Substitutions in an antibody Fv against SdhE

The target is the FAD assembly factor SdhE from Alphaproteobacteria.

Target sequence: MADSETHEDCPGRDVRLRRLKFRSWHRGIKEMDLILGHFADSALESLTDSELDQYEALIEVEDTVLYNWVTGRENVAPEHDTGLLTRIRTFNHMKGPLWQQ

Starting Fv, with heavy (H:) and light (L:) chains each numbered sequentially: VH: QVQLVQSGAEVKKPGASVKVSCKASGYTITFHITNWMRQAPGQGLEWMGWIFAVFNAATYADKFQGRVTFTLDTSISTAYMELSRLRSDDTAVYYCARDDDDQGITAFAYWGQGTLVTVSS VL: DVVMTQSPLSLPVTLGQPASISCRSSQSLDEFGDNARLHWYLQKPGQSPQLLIYLVSNRLSGVPDRFSGSGSGTDFTLKISRVEAEDVGVYYCMQNHRGLSTFGQGTKLEIK

Backbone model:
């Protein structure tokens, strides 16, 4: 009969990652597309399920707020001041033609 | 008020370069992407790429890779587009533009007035 | 690269009549319930382009309600319910996914 190994009520990890990558590139402002989109393409597959939960919660924050946190224009709210957010803030977000160290 | 004001018309010979400026007012250019487009006479709009000061980086459409350079001078709130090795088919009006990202609009809401560049021998 | 194809390229319309402009992308612009990054611009004669509609169906503030956008996947439409003389110009669709933008070829709307 049906394989009971599929206990979870959420999408499989592959579908979850594809959705998160798509939403990371489909932000309310283009700046956040680039920040989250490049991070997602590089890093999401390596995140633990707990870190993916944190990422899902983070990308529900309004984009101008996220942008201000990531760029340092405003201090990060304590509930989102996580190791994951630190990774996003310190990631090399651009790999375009003029990206330099 | 957000405003983008471009440099005046230019006439160039084939093989030369042109540098078009785009002065921004009413906002801090550092935190916003500046896009460049062009439009040859009687033709459609063509996206050339963008520059973003936060990343100190630009992206160029494939067609222009290797011939175009975008730069910024944030101290005078000005973006620049330089196109090298000009050909007659580079004759076009060149535009700068940005999103209205303060209103969450991910489309070009603010445009410069355009700069006509004519390439003729 | 995403190719955007508009039809018709030339659209003569009688004043007061409706107009419809089609835009098709070479690949789907939406998945997972998100709005497509598909936008519409009008370039009036002698002017810079101006944004009309963003994210398929959202009218920019100040755009008359006779303009509407719709569509999903690869097929998008701009409609003008009653064409007025001020609507003359070239209409462009544009997509901007993954930091890359592409325009359609344009649709020239004229009053006949």
């Amino acid at each position: 009969m049906a394989d009971s190994e599929t206990h979870e009520d959420c999408p499989g990890r592959d579908v979850r990652l594809r959705r998160l990558k798509f939403r990371s590139w489909h932000r309310g402002i283009k700046e956040m597309d680039l920040i989250l989109g490049h991070f997602a393409d590089s890093a999401l597959e390596s995140l633990t399920d707990s870190e993916l939960d944190q990422y899902e919660a983070l990308i529900e924050v309004e984009d101008t707020v996220l942008y201000n946190w990531v760029t340092g224009r405003e201090n990060v709210a304590p509930e989102h001041d996580t190791g994951l957010l630190t990774r996003i803030r310190t990631f090399n977000h651009m790999k375009g033609p003029l990206w330099q160290q | 008020q957000v405003q983008l004001v471009q440099s005046g018309a230019e006439v160039k010979k084939p093989g030369a370069s042109v540098k078009v400026s785009c002065k921004a007012s009413g906002y801090t250019i550092t935190f916003h992407i500046t896009n460049w487009m062009r439009q040859a006479p009687g033709q459609g709009l063509e996206w050339m790429g963008w520059i973003f000061a936060v990343f100190n980086a630009a992206t160029y459409a494939d067609k222009f890779q290797g011939r175009v350079t975008f730069t910024l001078d944030t101290s005078i709130s000005t973006a620049y587009m330089e196109l090298s090795r000009l050909r007659s088919d580079d004759t076009a009006v060149y535009y700068c533009a940005r999103d209205d990202d303060d209103q969450g609009i991910t489309a070009f809401a603010y445009w410069g007035q355009g700069t006509l560049v004519t390439v003729s021998s | 690269d995403v190719v955007m194809t508009q039809s018709p390229l030339s659209l003569p319309v009688t004043l007061g009549q409706p107009a419809s402009i089609s835009c098709r992308s070479s690949q789907s612009l939406d998945e997972f319930g998100d709005n497509a990054r598909l936008h519409w611009y009008l370039q009036k004669p002698g002017q810079s382009p101006q944004l009309l509609i963003y994210l398929v169906s959202n009218r920019l503030s100040g755009v008359p309600d006779r303009f509407s956008g719709s569509g999903s996947g690869t097929d998008f439409t701009l409609k003008i319910s009653r064409v007025e003389a001020e609507d003359v110009g070239v209409y462009y669709c544009m997509q901007n996914h993954r930091g890359l933008s592409t325009f359609g070829q344009g649709t020239k709307l004229e009053i006949k």

All structures and changes in binding described here come from prediction, and none has been measured.

Trial 1 makes L:D34A in CDR-L1, and predicted affinity falls sharply. In the starting design the aspartate lies against target F22. With alanine, the calculation cannot place the antibody reliably, so there are no new contacts to compare. The penalty seems large for such a modest contact, which suggests that the carboxylate also supports the loop's shape or its charge balance. The starting design remains the running best.

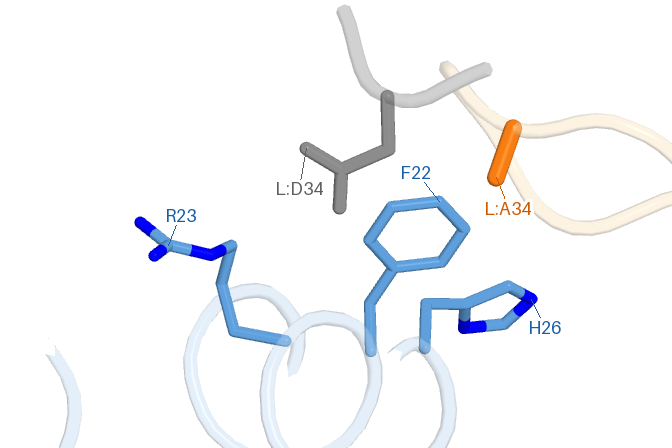
L:D34A beside target F22, R23 and H26, with the old side chain in gray, the new one in orange and target residues in blue. Each close-up shows one of several predicted models, with close polar atoms joined by dashes; the description keeps to bonds found in a majority of the models.

Trial 2, H:F31D in CDR-H1, scores far below the running best. The phenylalanine rests against target Y67 and R73 and has a backbone hydrogen bond with Y67, whereas the variant yields no dependable model of the complex. An aspartate could in principle pair with the arginine, but it probably cannot replace a broad aromatic surface, and its charge is costly to bury. Phenylalanine stays.

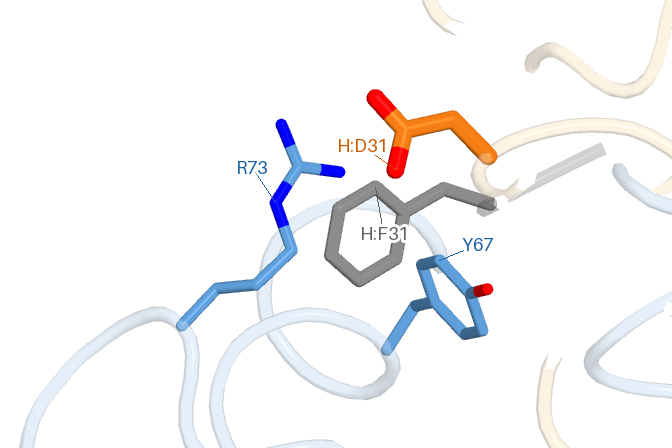
H:F31D near target Y67 and R73, with the variant superimposed on the earlier design's pose.

In trial 3, L:H97D in CDR-L3 increases predicted affinity. Histidine and aspartate both form a hydrogen bond with target H26, so the direct partner is unchanged. The differences appear around target K30, which gains a contact with H:T106 and a backbone hydrogen bond with L:N96, although it also comes close to the positive charge of L:R37. The aspartate may be a better hydrogen bond acceptor for target H26, and its negative charge may suit these basic surroundings. L:H97D is carried forward in the new running best.

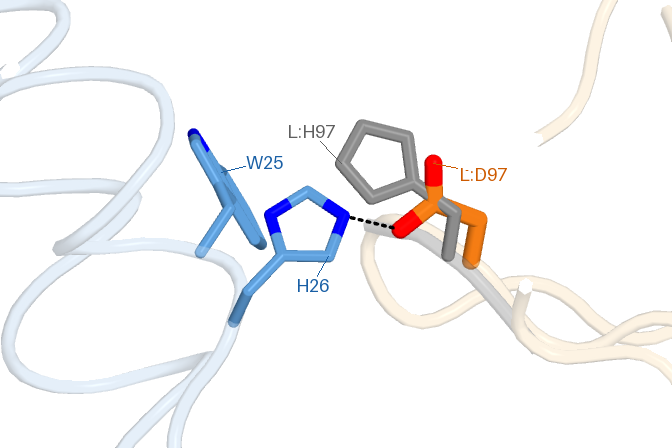
L:H97D with target W25 and H26.

Trial 4 tests L:F32V in CDR-L1, which the calculation disfavors. In the running best the phenyl ring meets target R18 and F22, while valine makes no lasting contact with the target. The heavy chain is affected too: H:F55 loses target L34 and M94, and H:T106 loses target K30. The short, branched side chain apparently cannot reach the target helix, and the whole Fv may sit differently as a result. The substitution is dropped.

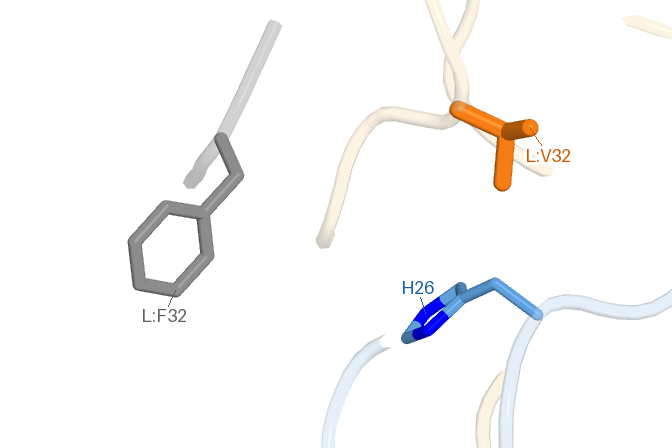
L:F32V with target H26, with the old binder superimposed on the new pose.

With L:F32L in trial 5, predicted affinity decreases. Leucine is longer than valine and still hydrophobic, yet it also fails to hold contact with target R18 and F22. Taken together, these variants suggest that hydrophobicity alone is insufficient here. A flat ring has more reach and is well suited to lying against an arginine or another ring. L:F32 is retained.

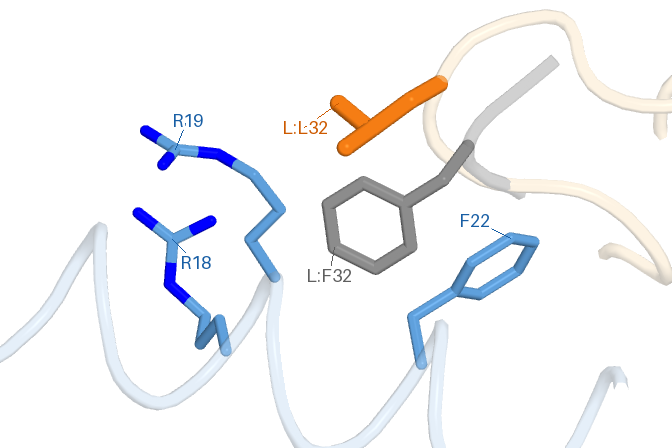
L:F32L beside target R18, R19 and F22.

Trial 6 introduces H:G104S in CDR-H3 and is strongly disfavored by the calculation. The glycine only grazes target G28, and the serine variant has no reliable bound arrangement, so the contacts do not explain the size of the loss. Glycine can adopt backbone angles and fit spaces that other residues cannot, and either property may matter where this loop approaches the target. The running best keeps its glycine.

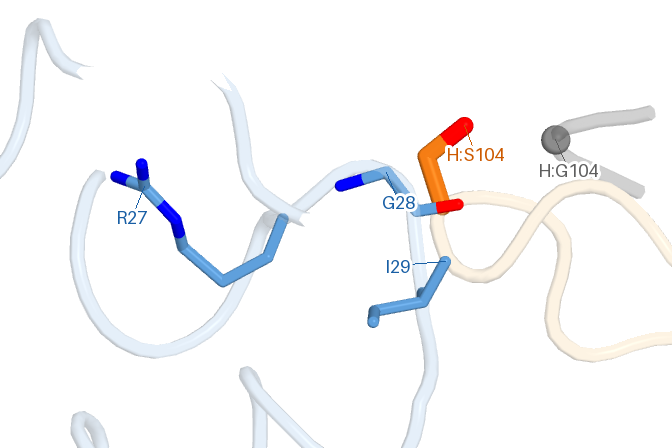
H:G104S near target R27, G28 and I29, with the variant overlaid on the earlier design's pose.

Trial 7, H:D101A in CDR-H3, scores about level with the running best. The aspartate touches target I29 but holds its negative charge near that of target E31. Alanine preserves the I29 contact and removes this pairing, yet H:D99 now lies close to target E31, so one repulsion may simply replace another. Elsewhere, H:F52 gains target L34 and H:W50 loses target M94. The alanine is not adopted.

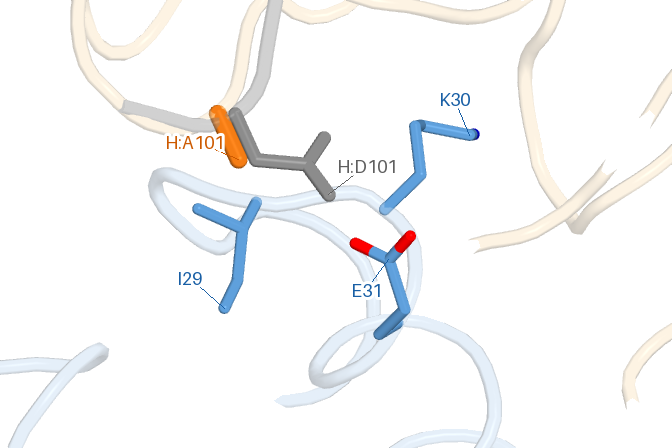
H:D101A with target I29, K30 and E31.

Trial 8 places H:F55W in CDR-H2, and predicted affinity is essentially unchanged. Phenylalanine contacts a largely hydrophobic patch formed by target L34, I35, H93, M94 and W99, of which the bulkier tryptophan retains only I35. Meanwhile H:F52 reaches target L34, and L:E31 forms a salt bridge with target R18. These gains may offset the local losses. The running best stays as it is.

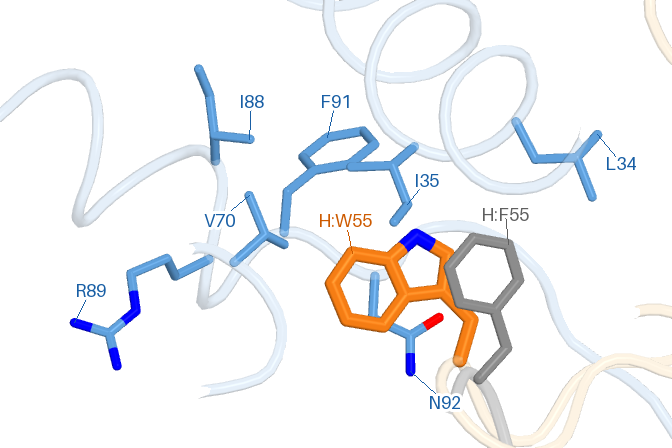
H:F55W with target L34, I35, V70, I88, R89, F91 and N92.

In trial 9, H:F55L scores above the running best. Leucine keeps target L34, I35 and H93 but gives up M94 and W99, and H:W50 also parts from target M94. Since contacts are only lost, they do not account for the improvement. One possibility is that a smaller aliphatic side chain fits against the helical L34 and I35 of the target with less strain than either aromatic residue. H:F55L joins L:H97D in the running best.

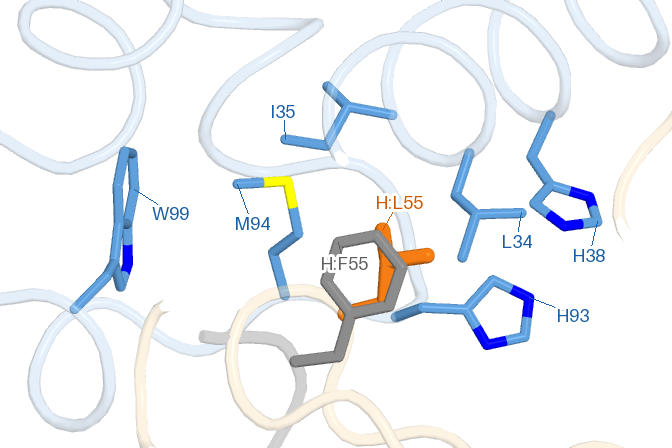
H:F55L among target L34, I35, H38, H93, M94 and W99.

Trial 10 makes H:D101Q, and predicted affinity rises. Glutamine maintains the contact with target I29, extends to target E31 and Y67, and forms a hydrogen bond with E31, where aspartate had presented a like charge. Elsewhere, H:L55 loses its contact with target H93. The comparison with alanine is instructive, because removing the charge alone made little difference in trial 7. The benefit therefore probably comes from a longer, neutral side chain whose amide can donate a hydrogen bond to the target carboxylate. H:D101Q is added to the running best.

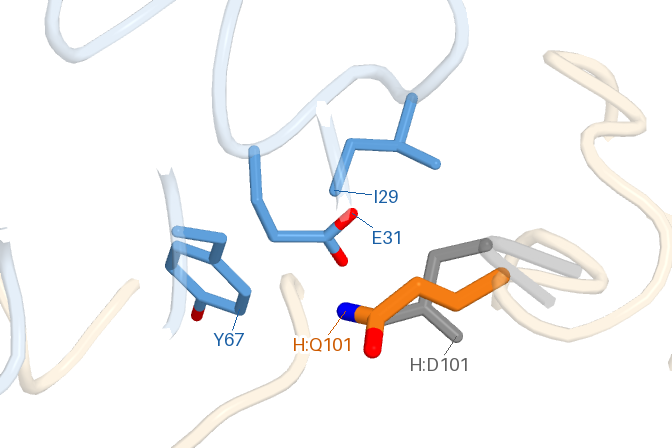
H:D101Q with target I29, E31 and Y67.

Trial 11, L:D34E in CDR-L1, is neither favored nor disfavored. In the running best this aspartate no longer has a persistent target contact, while the longer glutamate reaches target F22. H:L55 regains target H93, and H:V54 loses target I35. Glutamate is tolerated where alanine, in the starting design, was very costly, which hints that the acidic group matters more than touching F22. The aspartate is kept.

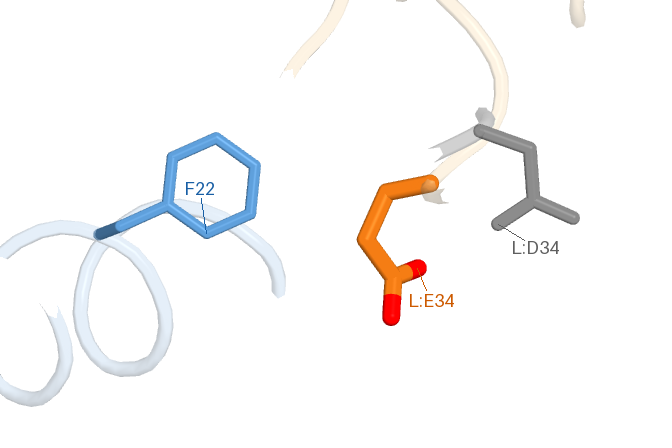
L:D34E beside target F22.

In trial 12, H:T28D in CDR-H1 leaves predicted affinity about where it was. Neither threonine nor aspartate engages the target consistently. The position probably faces solvent, where a new charge can stay hydrated without contributing to the interface. The substitution is not carried forward.

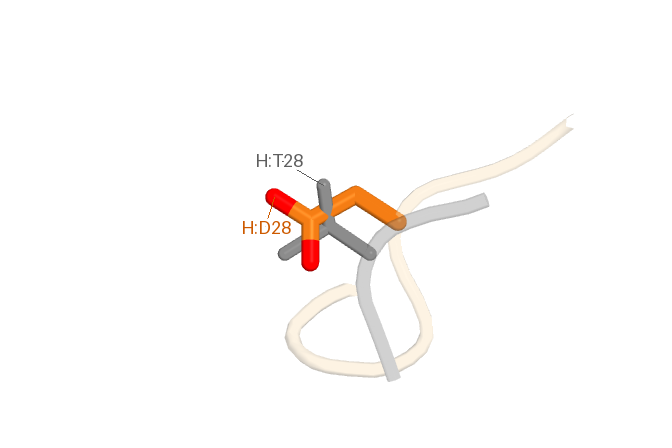
H:T28D, with no target residue near enough to be shown.

Trial 13 tests H:I33Q in CDR-H1, which scores below the running best. Isoleucine sits against target K30, E31 and L34, with a backbone hydrogen bond to E31. Glutamine retains only K30, and the antibody shifts on the target. In the new arrangement H:F52 meets target K30, H:V54 meets target E31, and H:D99 forms a salt bridge with target K30. However, H:F31 loses its contacts with target Y67 and T71, including the backbone hydrogen bond. The compact hydrophobic isoleucine appears to anchor its loop in a way that a flexible polar residue does not, and it stays in the running best.

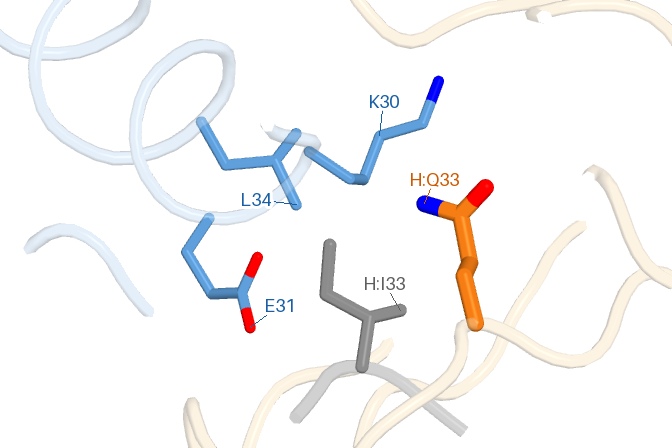
H:I33Q with target K30, E31 and L34.

Trial 14 introduces H:A53Y in CDR-H2, with no appreciable change in predicted affinity. Both alanine and tyrosine touch target W99. There seems to be room for the much larger ring, but it finds no additional partner, and alanine is retained.

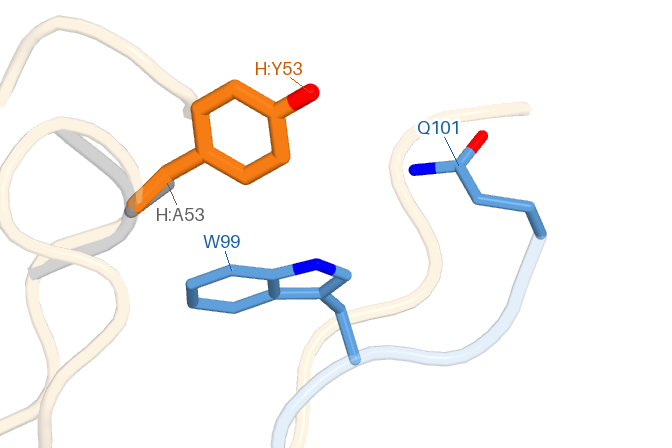
H:A53Y near target W99 and Q101.

Trial 15, H:N56G in CDR-H2, scores about the same as the running best. Asparagine lies against target M94 and W99, whereas glycine only brushes M94. Across the interface, L:E31 gains a salt bridge with target R18. Either that bridge compensates or the asparagine contacts contribute little, as the loss of the same partners in trial 9 would also suggest. The substitution is set aside.

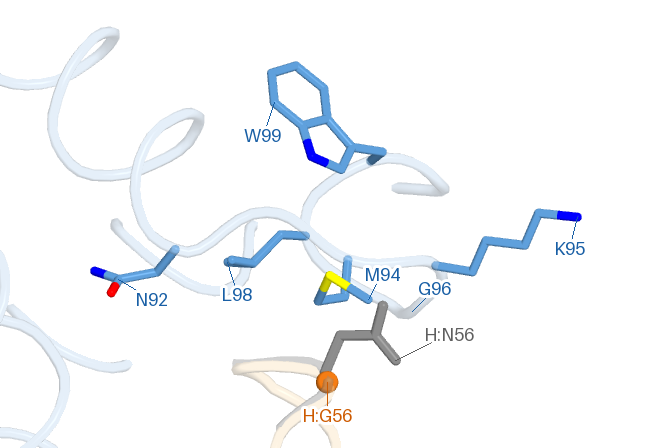
H:N56G with target N92, M94, K95, G96, L98 and W99.

The overall best design is the one reached in trial 10, H:F55L/H:D101Q/L:H97D. It scores far above the starting design, and its interface is predicted with confidence.

Final sequence: VH: QVQLVQSGAEVKKPGASVKVSCKASGYTITFHITNWMRQAPGQGLEWMGWIFAVLNAATYADKFQGRVTFTLDTSISTAYMELSRLRSDDTAVYYCARDDQDQGITAFAYWGQGTLVTVSS VL: DVVMTQSPLSLPVTLGQPASISCRSSQSLDEFGDNARLHWYLQKPGQSPQLLIYLVSNRLSGVPDRFSGSGSGTDFTLKISRVEAEDVGVYYCMQNDRGLSTFGQGTKLEIK

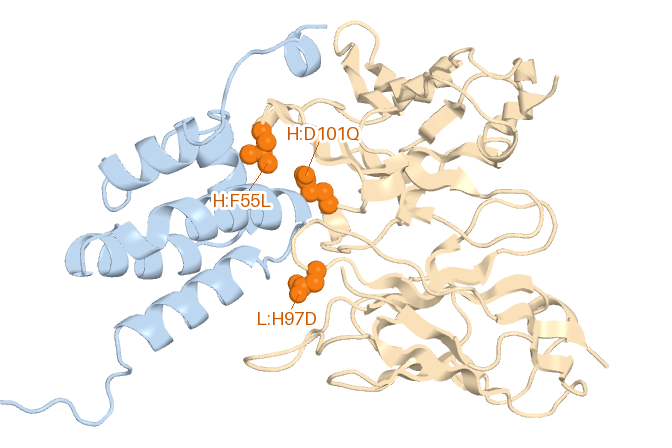
The whole final complex, with the target in pale blue, the binder in pale orange and the side chains that differ from the start as orange spheres.

The predictions favor a binder that covers target K30, E31, L34 and I35 with well-fitted hydrophobic side chains. Isoleucine at H:33 appears to set the pose, H:W50 and H:F52 lie alongside it, and leucine is preferred to phenylalanine or tryptophan at H:55. Aromatic rings are favored on either side of this center, at H:31 against target Y67 and R73 and at L:32 against target F22 and the nearby arginines.

Among polar positions, the calculation prefers a neutral hydrogen bond donor at H:101, facing target E31, and aspartate at L:97, facing target H26. The modelled salt bridges from L:R37 to target D33 and from L:R98 to target D41 are present in both the starting and final designs, although no trial tests them.

The predictions argue against replacing H:G104 with serine, stripping the acid from L:34, trading the ring at L:32 for an aliphatic side chain, or putting the tested polar residues at H:31 and H:33. The substitutions at H:28, H:53 and H:56 make little predicted difference, so added bulk or charge at the margins appears less useful than suitable shape and hydrogen bonding at the center.